# Designing a minibinder against a Sphingomonas DUF6894 protein

The starting design is a 94-residue minibinder with three helices. It lays its first helix across a DUF6894 family protein from Sphingomonas, whose sequence here may be a single domain. Every structure and outcome below is computed rather than measured.

Target sequence: MAIFFTHIMTANGLIADPEGQHFPTLEDACAATEVSARHLVADAIRNGENRVTLEFQIEDKFGVRLAILPVDAKITGGNCIPTK

Starting design: NNLDPGTPAGRERLRIEREKRIIMATHKIVTQLYNIQSLYEKANAADPDPKAALLRMAEGLEKTMDRAAEFPELQDFVADERRALEELKRLIRQ

This is the structural model for those sequences.
Amino acid sequence: MAIFFTHIMTANGLIADPEGQHFPTLEDACAATEVSARHLVADAIRNGENRVTLEFQIEDKFGVRLAILPVDAKITGGNCIPTK
Amino acid sequence: NNLDPGTPAGRERLRIEREKRIIMATHKIVTQLYNIQSLYEKANAADPDPKAALLRMAEGLEKTMDRAAEFPELQDFVADERRALEELKRLIRQ
Repeated sequence: MAIFFTHIMTANGLIADPEGQHFPTLEDACAATEVSARHLVADAIRNGENRVTLEFQIEDKFGVRLAILPVDAKITGGNCIPTK
Repeated sequence: NNLDPGTPAGRERLRIEREKRIIMATHKIVTQLYNIQSLYEKANAADPDPKAALLRMAEGLEKTMDRAAEFPELQDFVADERRALEELKRLIRQ
């Protein structure tokens, strides 16, 4: 178990993670973060956003960057096309 | 760039800061539940009492959920994740 700090960069600025979270390995922290990314994108889309840009920044307890997960998701919205 | 709710700029800044807190709370709940589930599935023979360790992690997540439920925007999400955690605790105790 090691402690990882996952900060989230959004369009509105950085969301710091002051508490951190314990995972067995960096690989486990990354996998959990990927699940969170999908949830946060889905949540934003349900709330009416057509584009979601996030960057998760995983650090160790010394502030050393260990991994990033960049996310750029969008819906290219079309209008309904009536067939009748 | 101030937190005065009496001004439009202050109201917008407060809204942004609240949204940031909601995002981090959501992230923490999702990742904590995933971690407990993943550890349960992997079973760690080196842990002398893996059930107790997993249940202590679940207690930590419950406290995180209690804090997150203070945001009305998160109450339905927290309710859903509490149900998932209760099922996972049931499986851990088998």

Near the start of helix 1, the binder's I16, K20, I23 and M24 meet the target's loop from N12 to D17. In the middle, its H27 reaches the target's I8, T33, S36 and F56, while V30 and Y34 lie against a target helix. Farther along, the binder's N35, L39 and K42 meet the target's H22 to D28. Helix 3 contributes F77.

Each new design is made from the running best, initially the starting design, and compared with it.

## Helix 1 and its neighboring helices

What happens with I16->E + I29->V, both in binder helix 1?

Result: Predicted binding is about the same, and neither swap is kept. Glutamate rests against the target's N12 as isoleucine does, and binder position 29 has no steady target contact with either side chain. The N12 contact apparently does not require a hydrophobic partner.

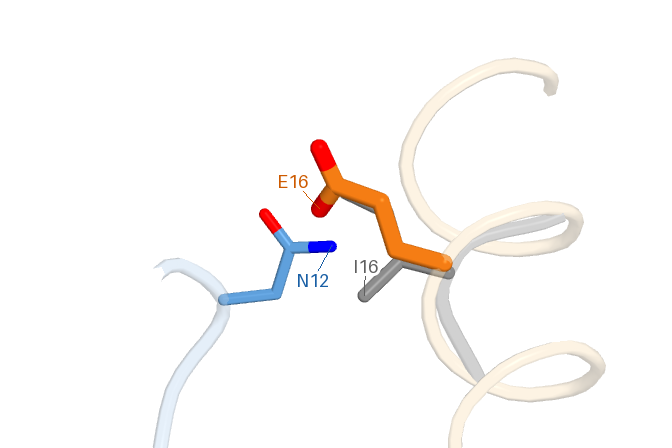
I16->E beside the target's N12, with the old side chain gray, the new one orange and target residues blue. Only one of the repeated predictions is pictured each time, with dashes for its possible hydrogen bonds; the text goes by what most predictions agree on, which may be fewer bonds.

How does F77->Y, in helix 3, fare?

Result: The calculation has no clear preference, so F77 stays. Tyrosine keeps a six-membered ring against the target's H39, and its added hydroxyl brings no evident gain. Elsewhere, the binder's H27 loses touch with the target's T33.

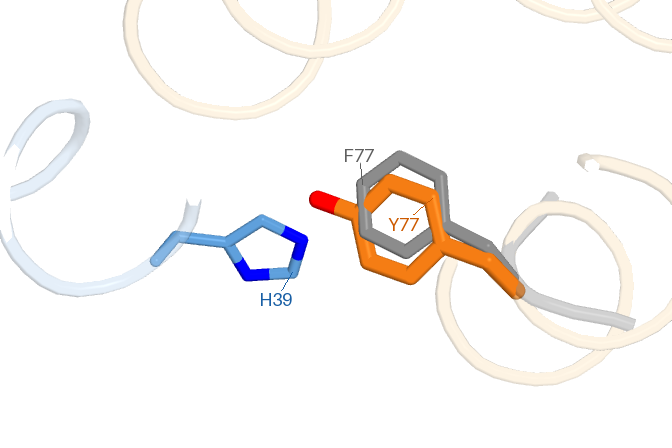
F77->Y with the target's H39.

What does G60->A do in helix 2?

Result: The design comes out level in the prediction and is set aside. Alanine generally suits a helix better than glycine, but neither makes steady contact with the target here. A backbone hydrogen bond between the binder's T31 and the target's Q21 disappears without apparent cost.

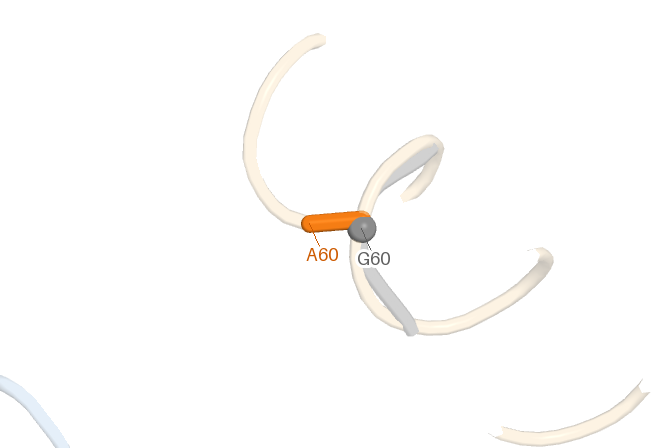
G60->A, with no target residue close enough to draw.

## The middle and far end of helix 1

What follows from K28->T + N35->D?

Result: Predicted binding is weaker, and the pair is dropped. The binder's K28 forms a salt bridge with the target's D17 and a hydrogen bond to its G20 backbone, whereas the shorter threonine only grazes the target's Q21. Aspartate at 35 still lies against the target's F23 but loses the hydrogen bond to the H22 backbone, plausibly because it lacks asparagine's donor group. The binder's H27 and L39 also lose their contacts with the target's T33 and P24, respectively. Either swap could be responsible.

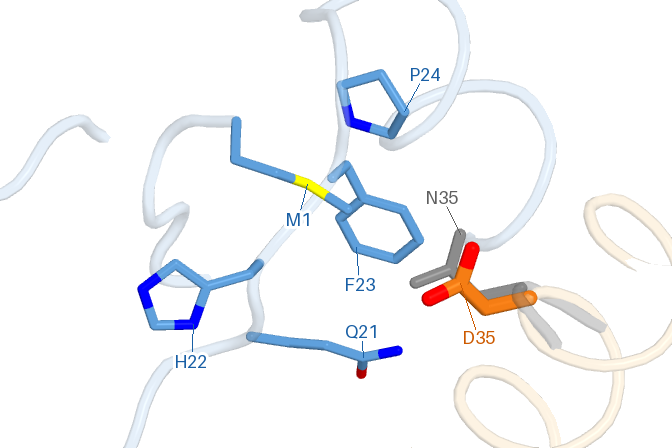
N35->D with the target's M1, Q21, H22, F23 and P24.

How does L39->Q compare?

Result: It is favored by the calculation and becomes the running best. Both side chains sit against the target's P24, and the backbone hydrogen bond between the binder's T31 and the target's Q21 is lost. A polar amide may suit this edge of the site better than leucine, though the contacts do not explain the gain.

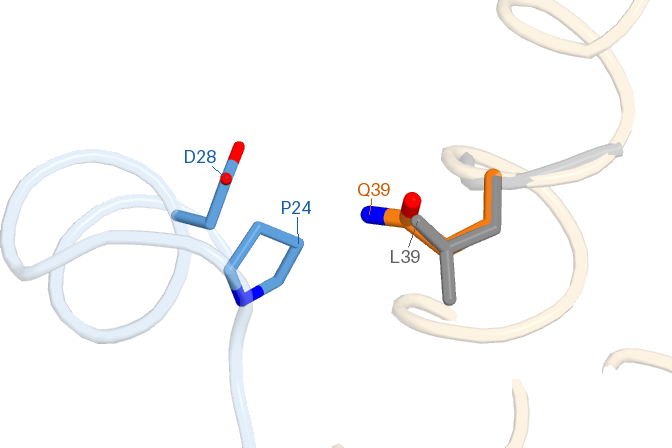
L39->Q with the target's P24 and D28.

With Q39 in place, what is the effect of Q32->N?

Result: Computed binding hardly moves, and the binder keeps Q32. Glutamine leans on the target's Q21, while the shorter asparagine hydrogen-bonds to it. A new hydrogen bond need not help, perhaps because it replaces similar bonds to water.

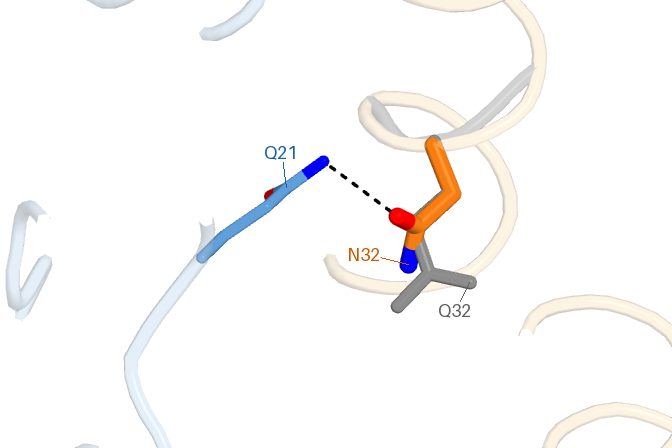
Q32->N with the target's Q21.

## Along helix 1 and out to the binder's tail

Where does K20->Y + V30->T leave the design?

Result: It comes out behind in the prediction and is not kept. Tyrosine preserves lysine's contacts with the target's N12, G13 and I15, including the hydrogen bond to the N12 backbone, and adds another to the G13 backbone. Threonine at 30 retains the target's V35 and S36 but loses H39. Placing a hydroxyl on this partly hydrophobic patch may be costly, but the two swaps cannot be judged separately.

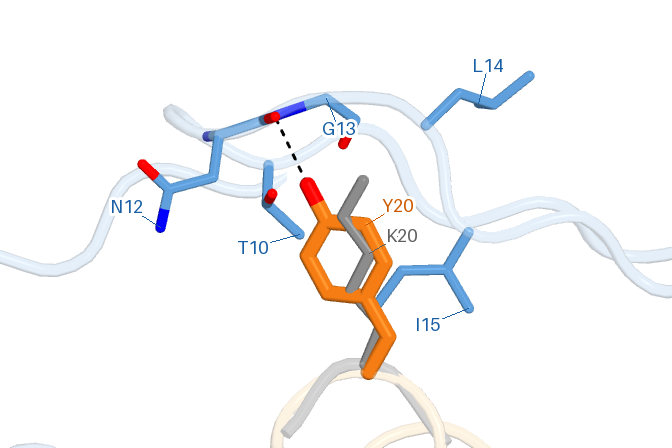
K20->Y with the target's T10, N12, G13, L14 and I15.

What about M24->I + K42->R?

Result: Computed binding goes up, and both swaps join Q39 in the running best. Isoleucine keeps methionine's contacts with the target's I15 and D17 but no longer reaches I8. Arginine preserves the salt bridge to the target's D28, and the binder's T31 regains its backbone hydrogen bond with the target's Q21. A less flexible side chain at 24 or a broader charged group at 42 could help, but neither is tested alone.

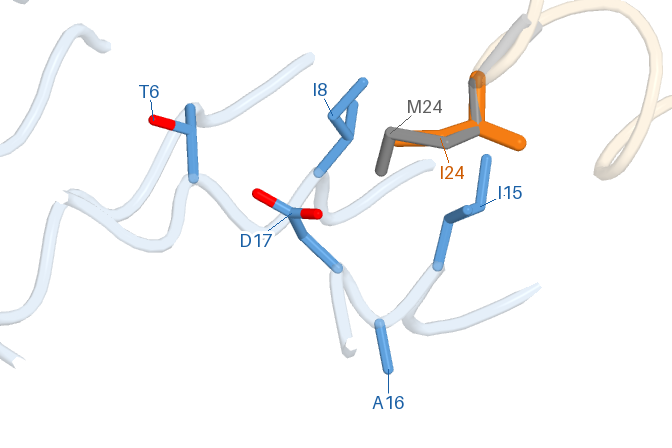
M24->I with the target's T6, I8, I15, A16 and D17.

How does the calculation treat K20->Q?

Result: The swap is disfavored, so K20 remains. Glutamine still hydrogen-bonds to the target's N12 backbone and touches I15, but it gives up lysine's packing against N12 and G13. Lysine's length or charge may suit this loop. Contact alone may not be enough, since the tyrosine design retains that packing and also falls behind, although with a second swap.

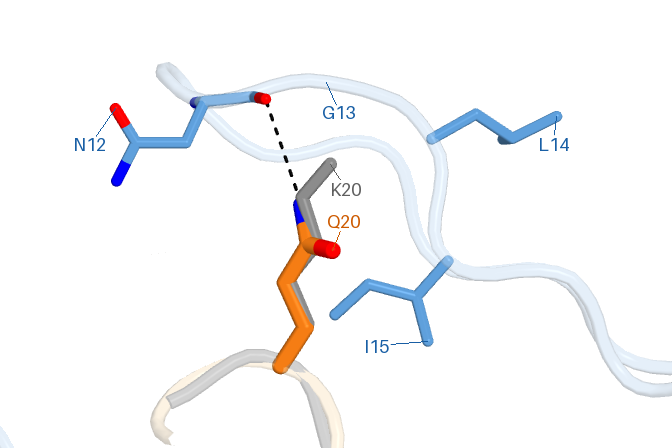
K20->Q with the target's N12, G13, L14 and I15.

What comes of R93->N, at the end of helix 3?

Result: Predicted binding is essentially unchanged, and the running best stands. Neither residue contacts the target steadily, which probably explains why removing this positive charge matters so little.

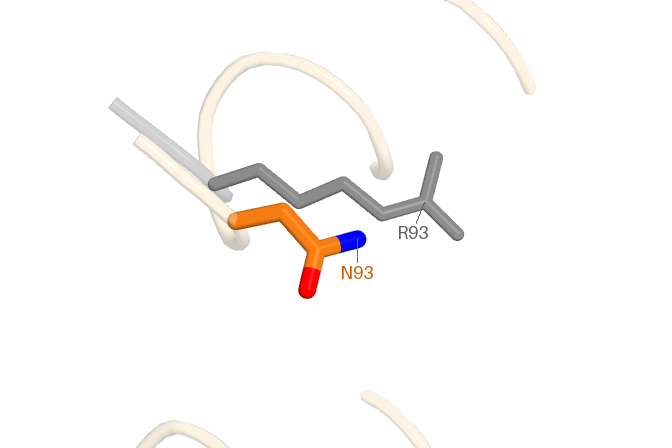
R93->N, with no target residue near enough to show.

## The center of helix 1

What does I23->V do?

Result: Computed binding goes down, and I23 is retained. Both residues touch the target's I15 and L40, so the partners stay the same. Valine is one carbon smaller and probably fills the space between these hydrophobic side chains less completely.

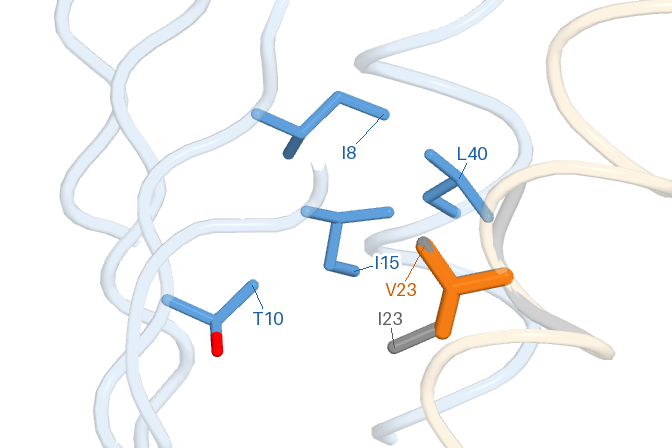
I23->V with the target's I8, T10, I15 and L40.

How does N35->Y fare?

Result: This design comes out far behind in the prediction and is discarded. Tyrosine lies against the target's F23 and P24 but forfeits the hydrogen bond to the H22 backbone. The binder's T26, T31 and Q39 lose, respectively, contact with the target's H39, the backbone hydrogen bond with Q21 and contact with P24, while the binder's K28 gains contact with Q21. The bulky ring seems to unsettle the helix's fit. Aspartate also loses the H22 bond, which suggests that asparagine's small amide matters here.

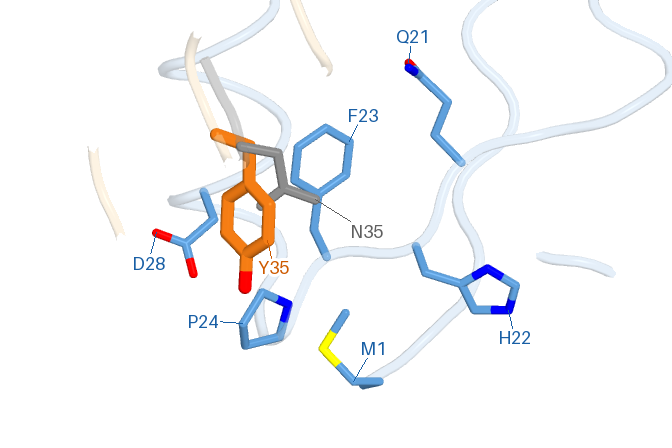
N35->Y with the target's M1, Q21, H22, F23, P24 and D28.

What happens with K28->D?

Result: Predicted binding is weaker, so the binder keeps K28. Aspartate has no steady target contact, losing both the salt bridge to the target's D17 and the hydrogen bond to its G20 backbone. The binder's T31 also loses its backbone bond with the target's Q21. As with threonine, the likely problem is the absence of a long, positive side chain, and aspartate may additionally be repelled by the target's D17 and E19.

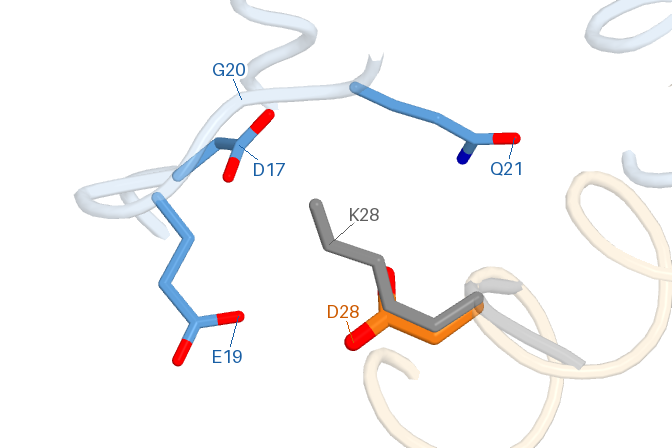
K28->D with the target's D17, E19, G20 and Q21.

## Around the target's V35, H39 and E19

What is the effect of V30->Y + R67->Y, in helices 1 and 2?

Result: The calculation disfavors the pair, and neither swap is carried forward. Tyrosine at 30 keeps the target's S36 and H39 and gains a hydrogen bond to D43, but loses V35. The binder's T26 and F77 both lose contact with the target's H39, possibly crowded out by the new ring. Tyrosine at 67 gives up the salt bridge that R67 makes with the target's E19 in the running best. Either change could account for the decline.

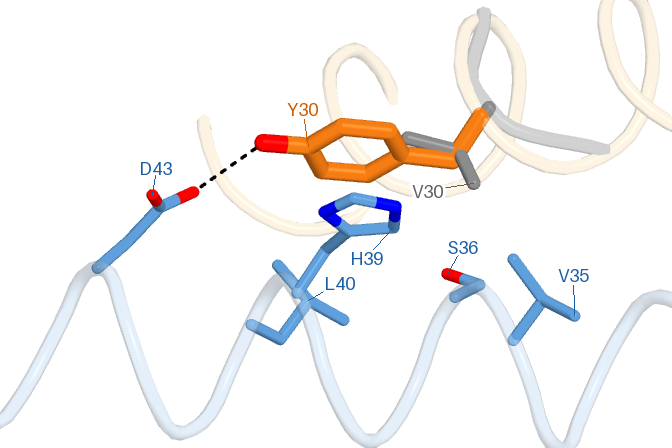
V30->Y with the target's V35, S36, H39, L40 and D43.

How does R67->H + F77->A compare?

Result: Computed binding goes down, leaving the running best as it is. Neither new residue touches the target steadily. Histidine loses the salt bridge to the target's E19, and alanine removes the ring that rests on its H39. The cost cannot be divided between them.

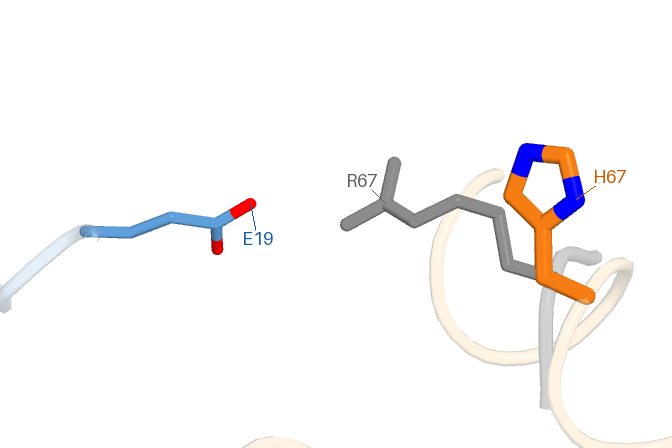
R67->H with the target's E19.

What follows from Y34->V, in helix 1?

Result: Predicted binding is stronger, and V34 enters the running best. Valine keeps the target's A32 and V35 while letting go of A31. A compact hydrophobic group may fit this helical surface better than a large ring. The binder's T31 loses its backbone bond with the target's Q21, and R67 loses its salt bridge with the target's E19, so neither interaction appears essential.

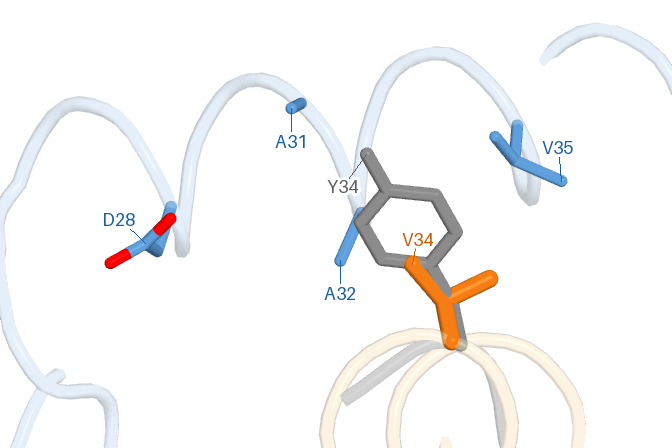
Y34->V with the target's D28, A31, A32 and V35.

What does F77->H do?

Result: It is strongly disfavored by the calculation, and F77 stays. Histidine only brushes the target's H39, against which phenylalanine sits steadily. With tyrosine tolerated and the alanine-containing design behind, the inference is that this position needs a large, mostly nonpolar ring.

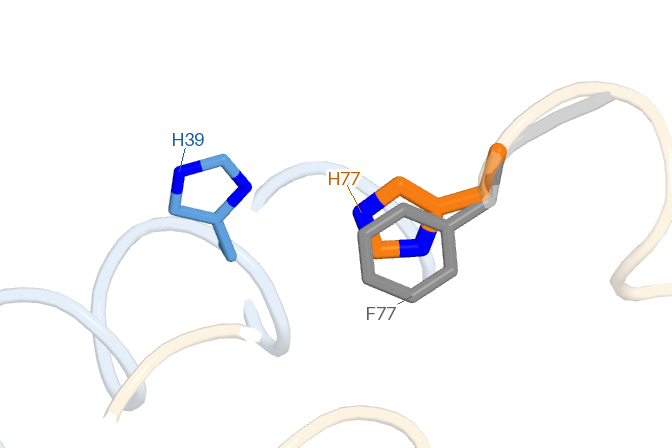
F77->H with the target's H39.

## What the target wants from a binder

The best design overall carries M24->I + Y34->V + L39->Q + K42->R. It comes out far ahead of the starting design in the prediction, with a confidently modelled interface.

Final design: NNLDPGTPAGRERLRIEREKRIIIATHKIVTQLVNIQSQYERANAADPDPKAALLRMAEGLEKTMDRAAEFPELQDFVADERRALEELKRLIRQ

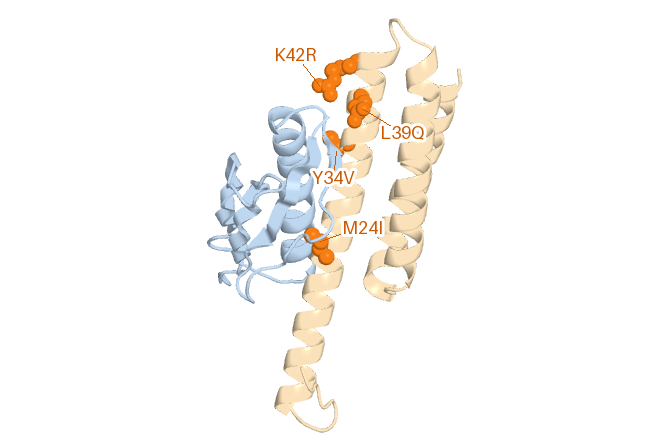
The final complex, with the target pale blue, the binder pale orange and side chains that differ from the start as orange spheres.

The predictions favor well-fitted hydrophobic side chains along helix 1: isoleucine at binder position 23 against the target's I15 and L40, and valine at 34 against its A32 and V35. Valine at 30 and isoleucine at 24 fit this pattern, although the evidence for both comes from paired swaps. Binder position 77 is best served by phenylalanine or tyrosine against the target's H39. The binder's T26, H27 and T31 also sit in the interface but are never varied.

Among polar residues, the predictions favor the binder's K20 at the target's N12 loop, K28 at its D17 and G20, N35 at its H22 backbone and Q39 beside its P24. Binder position 42 holds a positive charge at the target's D28, with arginine favored in combination with I24.

The predictions argue against shrinking binder position 23, or placing glutamine at 20, aspartate at 28, a bulky ring at 35 or histidine at 77. The swaps tried away from the interface change little, and an extra hydrogen bond does not by itself ensure stronger predicted binding.